Fitting a minibinder to an acidic patch on a lysozyme inhibitor

A glutamate sits on a beta strand, and the loops nearby add more acidic side chains, along with several glycines and a pair of phenylalanines. This patch belongs to our target, a C-type lysozyme inhibitor domain-containing protein from Hyphomicrobiales.

Target sequence: MKPLFIVGIAFAMFGFPVQAESTLAPMLGSVGDCYYRAYDADHLADHPDQLVTEFSLSHNAEFQDPGAELTLLFGITKRDGNRYEGVGLCVGNVCGVEGDGGGFTLNPHRDGLRLEIDPERGMHAEGEAGFIALEDSDDKVFLLYEASAKTCK

The starting binder is a helical protein of 92 residues: DEEKEKLRNFLRDSLIILRYQKLNLYEAVSIFKEVIRRAVKNPRLKNILEKMGYPVSEEDIEEEMRELIEEGDAEKVSRIAIRLTSFLYRKA

Here is the predicted structure of the unmutated complex.
């Protein structure tokens, strides 16, 4: 080890730790980590304006963006069965949807995660049926709970 | 197989360029065009592109790119290209 780097190493570590340490790592830091919510028939019958029937969030994106602390895959299912997905590029608990597709925040909530859609920019996703803007729904907050990796696929 | 691996590598490399380099209009359109051209050679991705409403023939691809150039919005082209390339990479 070069002795002149002793001070530099300490300074470099102080310069990097804020971005290298994600608040989400305990929950989503390992490949396959999965948070999920499915709304049952009774809930959906009581909330006819809710468009989303399933929401998944996982550390399953095939590509890990070198510019983010975490690259997360999110997915939703609408009442018509169509699926839409996207990629969140996260620094800390703030995530941007790639391609300037909006954003969301993630915070621990009891034994799960609270996902909140960015009120100004929304949150956009893609599927074989087209594109969707999640902010058009009344649902701006999703409570997601730990699930098996297979649930998030 | 080797062709699928080459496509996946191309899509990944294209995505990095689109995300992290400041591209002018012609550069963004050139990458977007090549993403579509290579994707349509894969029958599964071609089917996905058709369902999403993207051009899949050389003639239609060239027309779409010409329209994007005429519109002149490099930021829009980059946003569309990033999201499509990312989606195709996940499906490849």
């Amino acid at each position: 080890m070069k002795p002149l780097f002793i001070v530099g190493i300490a300074f470099a570590m102080f310069g990097f730790p804020v971005q290298a340490e994600s608040t989400l790592a305990p929950m989503l830091g390992s490949v396959g980590d999965c948070y999920y919510r499915a709304y049952d028939a009774d809930h959906l019958a009581d909330h006819p304006d809710q468009l989303v029937t399933e929401f998944s969030l996982s550390h399953n994106a095939e590509f890990q963006d070198p510019g983010a602390e975490l690259t997360l895959l999110f997915g939703i299912t609408k009442r018509d069965g169509n699926r839409y997905e996207g990629v969140g590029l996260c620094v800390g608990n703030v995530c941007g949807v790639e391609g300037d597709g909006g954003g969301f925040t993630l915070n621990p909530h009891r034994d799960g995660l609270r996902l909140e859609i960015d009120p100004e920019r929304g949150m956009h996703a893609e599927g074989e049926a087209g594109f969707i803007a999640l902010e058009d729904s009344d649902d701006k907050v999703f409570l997601l709970y730990e699930a098996s990796a297979k649930t998030c696929k | 197989d080797e062709e699928k691996e080459k496509l996946r590598n191309f899509l990944r490399d294209s995505l990095i360029i689109l995300r992290y380099q400041k591209l002018n209009l012609y550069e963004a359109v050139s990458i977007f065009k090549e993403v579509i051209r290579r994707a349509v050679k894969n029958p599964r991705l071609k089917n996905i592109l058709e369902k999403m409403g993207y051009p899949v023939s050389e003639e239609d691809i060239e027309e779409e790119m010409r329209e994007l150039i005429e519109e002149g919005d490099a930021e829009k082209v980059s946003r569309i290209a990033i999201r499509l390339t990312s989606f195709l990479y996940r499906k490849a």

All structures here are predicted, and every verdict on binding is computed from their interfaces rather than measured. Mutations are always made in the binder, on the best design so far, called the parent.

The first design combines Arg19Met, Lys51Ser and Glu75Arg. Arg19, on helix 1, lies against target Phe63 and forms salt bridges with Asp65 and Glu98. Lys51, on helix 3, grazes target Glu128, while Glu75, on helix 5, has no steady partner. The call: predicted binding is down. No reliable pose emerges, and the loss of Arg19's charge is a plausible but unisolated cause.

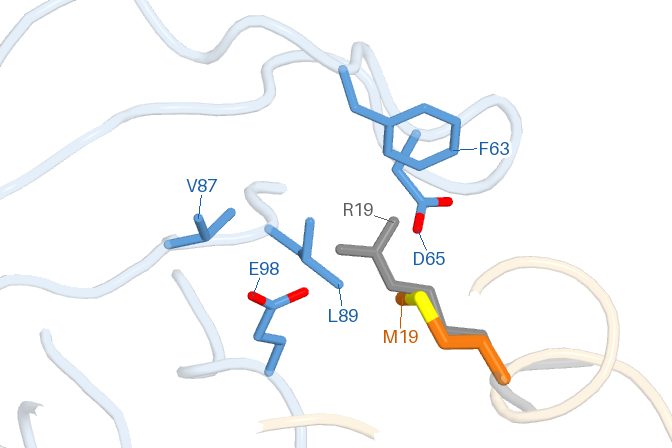
Arg19Met overlaid on the parent's pose, with the old side chain gray, the new one orange, and target residues including Phe63, Asp65 and Glu98 blue. Dashes in these pictures mark polar contacts in a single prediction; only those that persist from model to model count as bonds in the text.

Phe87Thr and Arg90Lys both alter helix 5. Phe87 rests on target Glu85, Glu126 and Gly127, while Arg90 touches target Val87 and pairs with Glu85 and Glu98. This variant is predicted to engage the target less strongly than the parent. Its placement is uncertain, but threonine may cover too little surface, or lysine may lack arginine's reach.

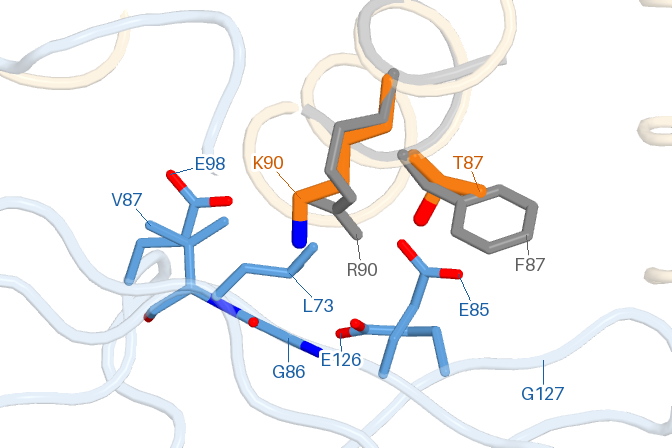
Phe87Thr and Arg90Lys on the parent's pose, with target Glu85, Glu98 and Glu126.

Arg90Tyr changes only the arginine that spans target Glu85 and Glu98. Its computed affinity comes out behind the parent's, with no dependable bound structure. A neutral ring cannot form salt bridges, which probably explains the loss.

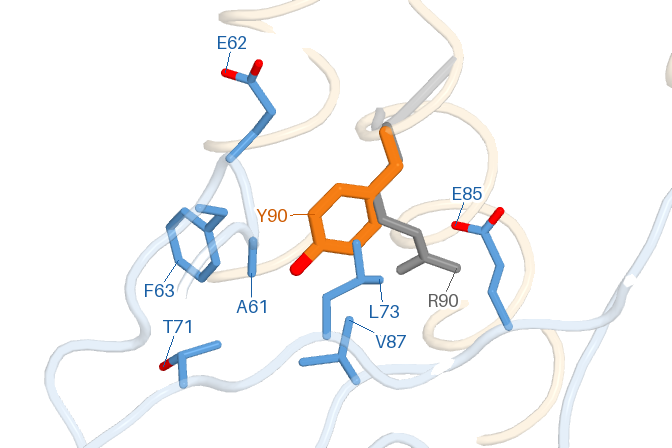
Arg90Tyr on the parent's pose, with target Leu73, Glu85 and Val87.

Lys51Arg lengthens the side chain that grazes target Glu128. Here the call is that predicted binding is flat, so the parent stays. The arginine does form a salt bridge with Glu128, but the pairing may only just repay the cost of displacing water and restraining a flexible side chain.

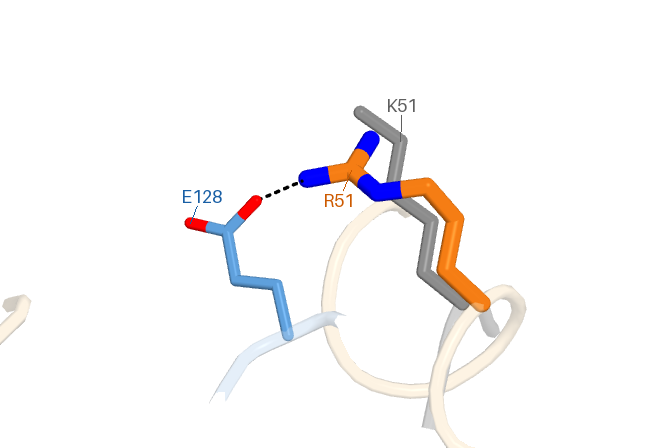
Lys51Arg beside target Glu128.

Next come Tyr20Phe, Glu75Leu and Arg90Lys. Tyr20, on helix 1, lies along target Asp65, Pro66 and Gly67, hydrogen bonding to Asp65 and the Gly67 backbone. Glu75 makes no lasting contact, and Arg90 holds its target glutamates. The variant is modelled as binding less strongly than the parent, and cannot be placed reliably. The missing tyrosine hydroxyl and the replaced arginine are both suspects.

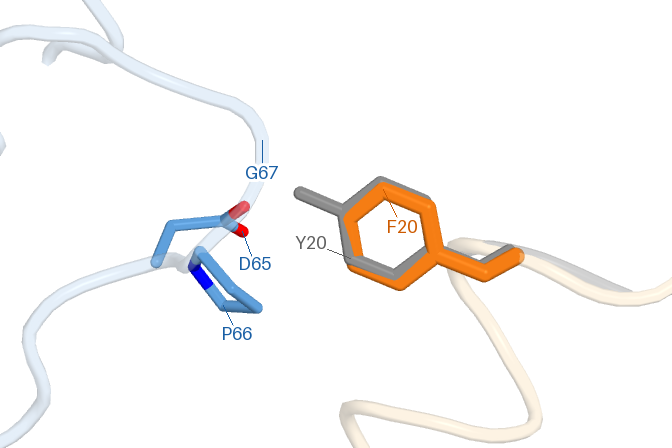
Tyr20Phe on the parent's pose, with target Asp65, Pro66 and Gly67.

Lys51Glu reverses a charge near target Glu128, while Phe87Gln replaces the ring over target Glu85, Glu126 and Gly127. Expected affinity falls behind the parent's. Without a trustworthy pose, charge repulsion and lost aromatic packing both remain possible reasons.

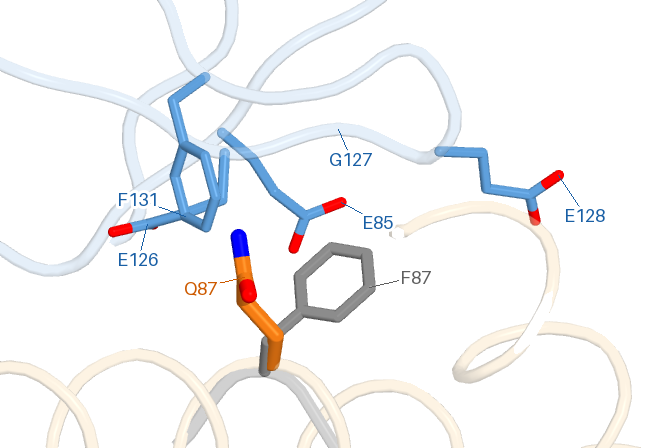
Phe87Gln on the parent's pose, with target Glu85, Glu126 and Gly127.

Arg83Met swaps a helix 5 arginine that leans on target Gly99 and forms a salt bridge with Glu126. The prediction is that binding is down. No clear pose results, but methionine is long and uncharged, suggesting that the arginine's charged tip matters.

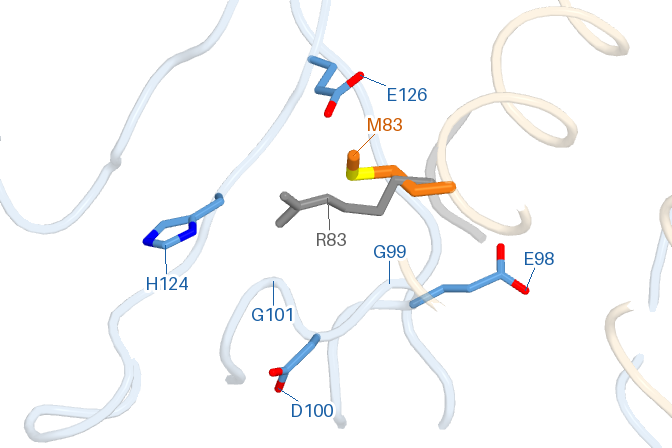
Arg83Met with target Gly99, Asp100 and Glu126.

Lys91Met, at the end of helix 5, replaces a lysine paired with target Glu85. This variant is predicted to engage about as strongly as the parent, and is not kept. Methionine settles against target Glu128, while binder Leu15 leaves target Phe63, Arg19 loses its bridge to target Asp65, and Ser86 loses its hydrogen bond to target Glu98. The new packing may offset those losses.

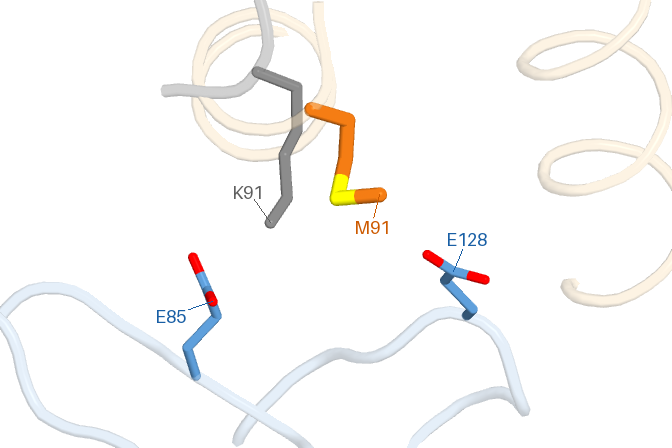
Lys91Met with target Glu85 and Glu128.

Arg79Thr and Arg83His shorten neighbors on helix 5. Arg79 lies against target Gly99 and Asp100, and Arg83 reaches target Gly99 and Glu126. Modelled affinity comes out behind the parent's. The pose is unresolved, though losing Arg83 could be enough, as it is with methionine.

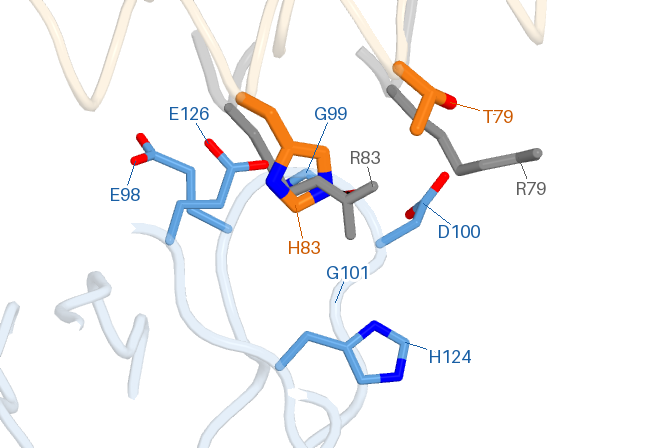
Arg79Thr and Arg83His with target Gly99, Asp100 and Glu126.

Gln21Ala, Ala39Ser and Arg79Asn arrive together. Gln21, in a loop, and Ala39, on helix 2, have no steady contact, while Arg79 meets target Gly99 and Asp100. The call: predicted binding is up by a large margin, and this becomes the parent. Asn79 still touches target Gly99, binder Arg90 gains contact with target Leu73, and positions 21 and 39 stay off the interface. A shorter side chain may fit better against the glycine-rich loop, but no one mutation can take the credit.

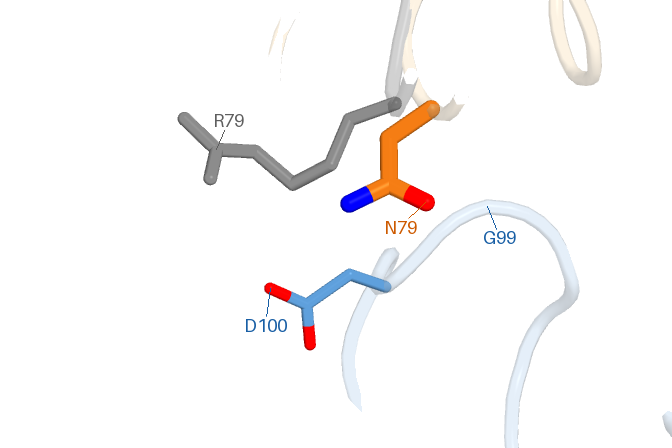
Arg79Asn with target Gly99 and Asp100.

Tyr54Thr changes a loop residue with no steady contact, and Lys91Pro replaces a partner of target Glu85. The variant is expected to engage far less strongly than the parent, and no convincing pose appears. Since methionine is tolerated at 91, lost charge seems an incomplete explanation. Proline may distort the helix end, or Tyr54 may support the fold.

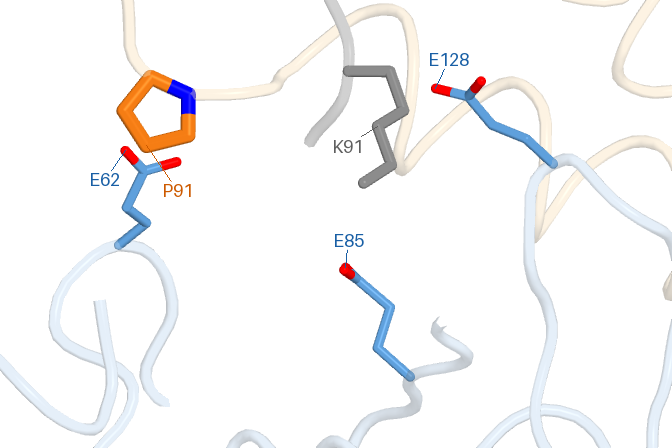
Lys91Pro on the parent's pose, with target Glu62, Glu85 and Glu128.

Tyr20Leu replaces the tyrosine that hydrogen bonds to target Asp65 and rests on Pro66. Its predicted affinity comes out ahead, making it the new parent. Leucine keeps only the Pro66 contact. Binder Met52 and Asn79 gain packing against target Glu126 and Asp100, respectively, while Arg12 and Leu15 leave target Phe63 and Arg90 loses its bridge to target Glu98. The binder may be settling differently, though these contacts do not clearly explain the gain.

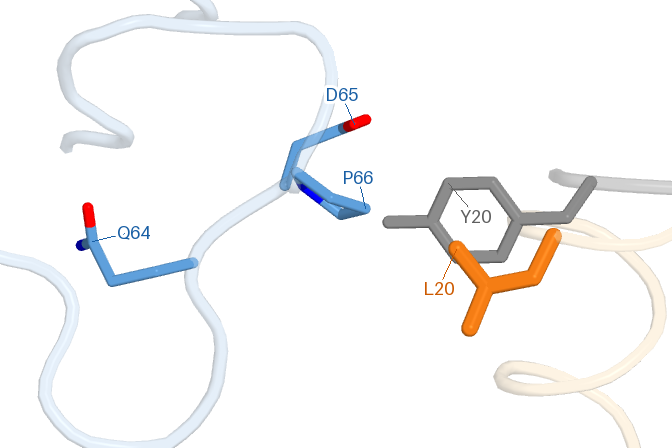
Tyr20Leu with target Gln64, Asp65 and Pro66.

Ile48His and Lys51Asp sit on helix 3, where Ile48 presses against target Glu128 and Lys51 brushes it. The computed verdict is that binding is sharply down. His48 keeps that contact, and Asp51 skims target Glu128, Ala129 and Gly130. An acid beside Glu128 is probably unfavorable, although histidine may contribute too.

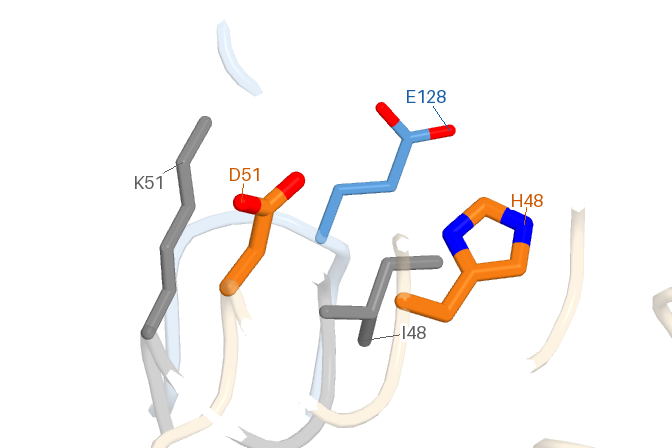
Ile48His and Lys51Asp with target Glu128.

Arg44His replaces a helix 3 arginine that pairs with target Glu128 in this parent, and Phe87Leu replaces the ring covering target Glu85 and Glu126 through Glu128. This variant is predicted to engage much less strongly than the parent. His44 hardly reaches target Glu128, and Leu87 keeps only target Glu126 and Gly127. Either loss could be responsible.

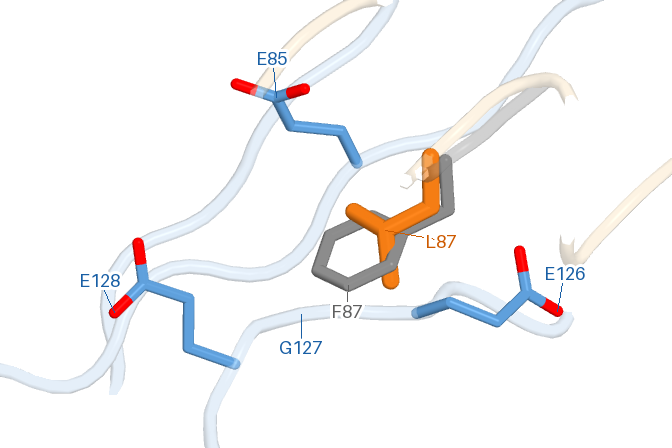
Phe87Leu with target Glu85, Glu126, Gly127 and Glu128.

Asp1Ser changes the binder's first residue, which has no steady contact, and Lys51Gly removes the side chain brushing target Glu128. Modelled affinity comes out ahead, and both mutations carry forward. Gly51 lightly touches target Glu128 through Gly130, and binder Met52 now meets Glu128. Glycine may let helix 3 approach that loop, though its effect is not isolated.

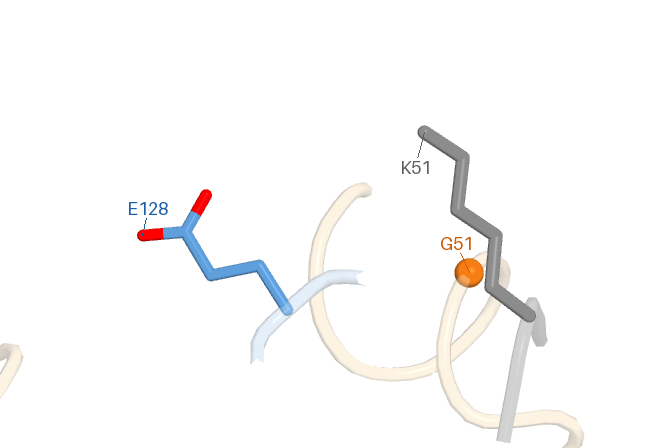
Lys51Gly beside target Glu128.

Leu20Tyr restores tyrosine where leucine touches target Pro66, and Ser30Asp changes a helix 2 residue with no lasting contact. The call: predicted binding is up, giving a new parent. Tyr20 regains its hydrogen bond to target Asp65, Asp30 stays off the interface, and binder Tyr89 loses a hydrogen bond to target Glu62. Given leucine's earlier win, the gain may come from Asp30 or from the changed background.

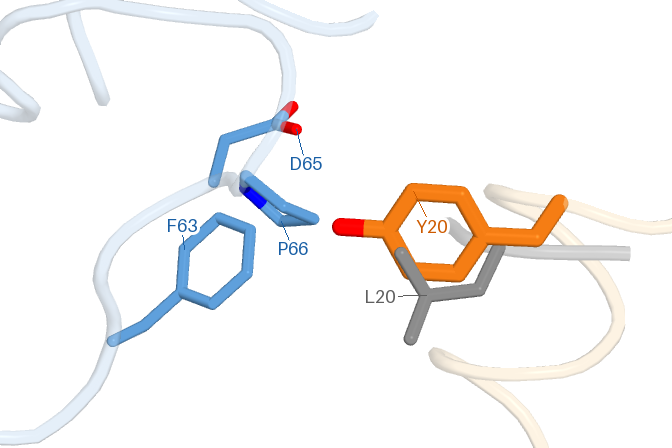
Leu20Tyr with target Phe63, Asp65 and Pro66.

Tyr20Gln puts a flexible amide in place of the ring against target Asp65 and Pro66. The variant is computed to engage less strongly than the parent. Glutamine finds no steady partner, suggesting that this position needs the nonpolar bulk that tyrosine and leucine share.

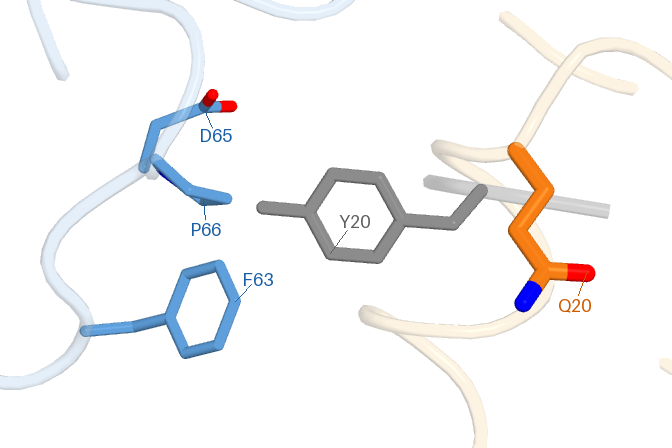
Tyr20Gln with target Phe63, Asp65 and Pro66.

Met52Gln and Lys91Tyr replace a helix 3 methionine nestled against target Glu126, Glu128 and Phe131, and the lysine paired with target Glu85. Predicted affinity comes out far behind the parent's. The binder adopts a different pose, with Gln52 hydrogen bonding to the backbone of target Tyr36, Tyr145 and Glu146, and Tyr91 making no steady contact. Losing methionine's packing may undermine the original fit, but tyrosine could also contribute.

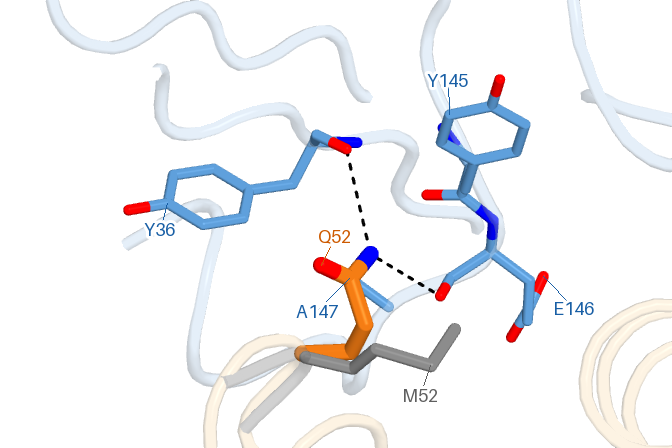
Met52Gln with the parent laid onto the new pose, near target Tyr36, Tyr145, Glu146 and Ala147.

The best design overall is the one made by Leu20Tyr and Ser30Asp. It differs from the start by Asp1Ser, Gln21Ala, Ser30Asp, Ala39Ser, Lys51Gly and Arg79Asn, and is predicted to bind far better, with a confidently modelled interface.

Final sequence: SEEKEKLRNFLRDSLIILRYAKLNLYEAVDIFKEVIRRSVKNPRLKNILEGMGYPVSEEDIEEEMRELIEEGDAEKVSNIAIRLTSFLYRKA

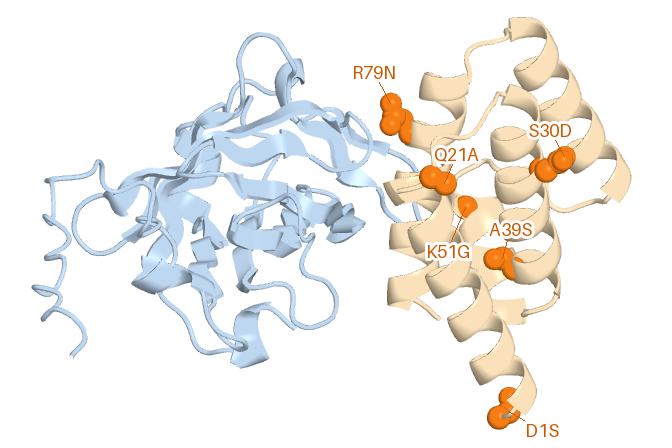
The final complex, with the target pale blue, the binder pale orange, and side chains that differ from the start as orange spheres.

For this target, the predictions favor well-placed arginines supported by nonpolar packing. On binder helix 5, Arg83 pairs with target Glu126 and Arg90 with target Glu85, and the single replacement tried at each lowers predicted binding. Alongside them, Ile82 and Ser86 meet target Glu98, and Phe87 covers the target's Glu126 loop. The case for an aromatic ring at 87 rests on combined mutations, as does the case for a compact Asn79 against target Gly99, Arg19 beside target Glu98, and nonpolar Ile48 and Met52 against target Glu128.

The predictions also favor tyrosine or leucine over glutamine at binder position 20, accept lysine or methionine at 91, and accommodate glycine at 51. They argue against uncharged replacements for Arg83 and Arg90 and, more tentatively, against acids at 51, smaller side chains at 87, a polar residue at 52, and proline or tyrosine at 91.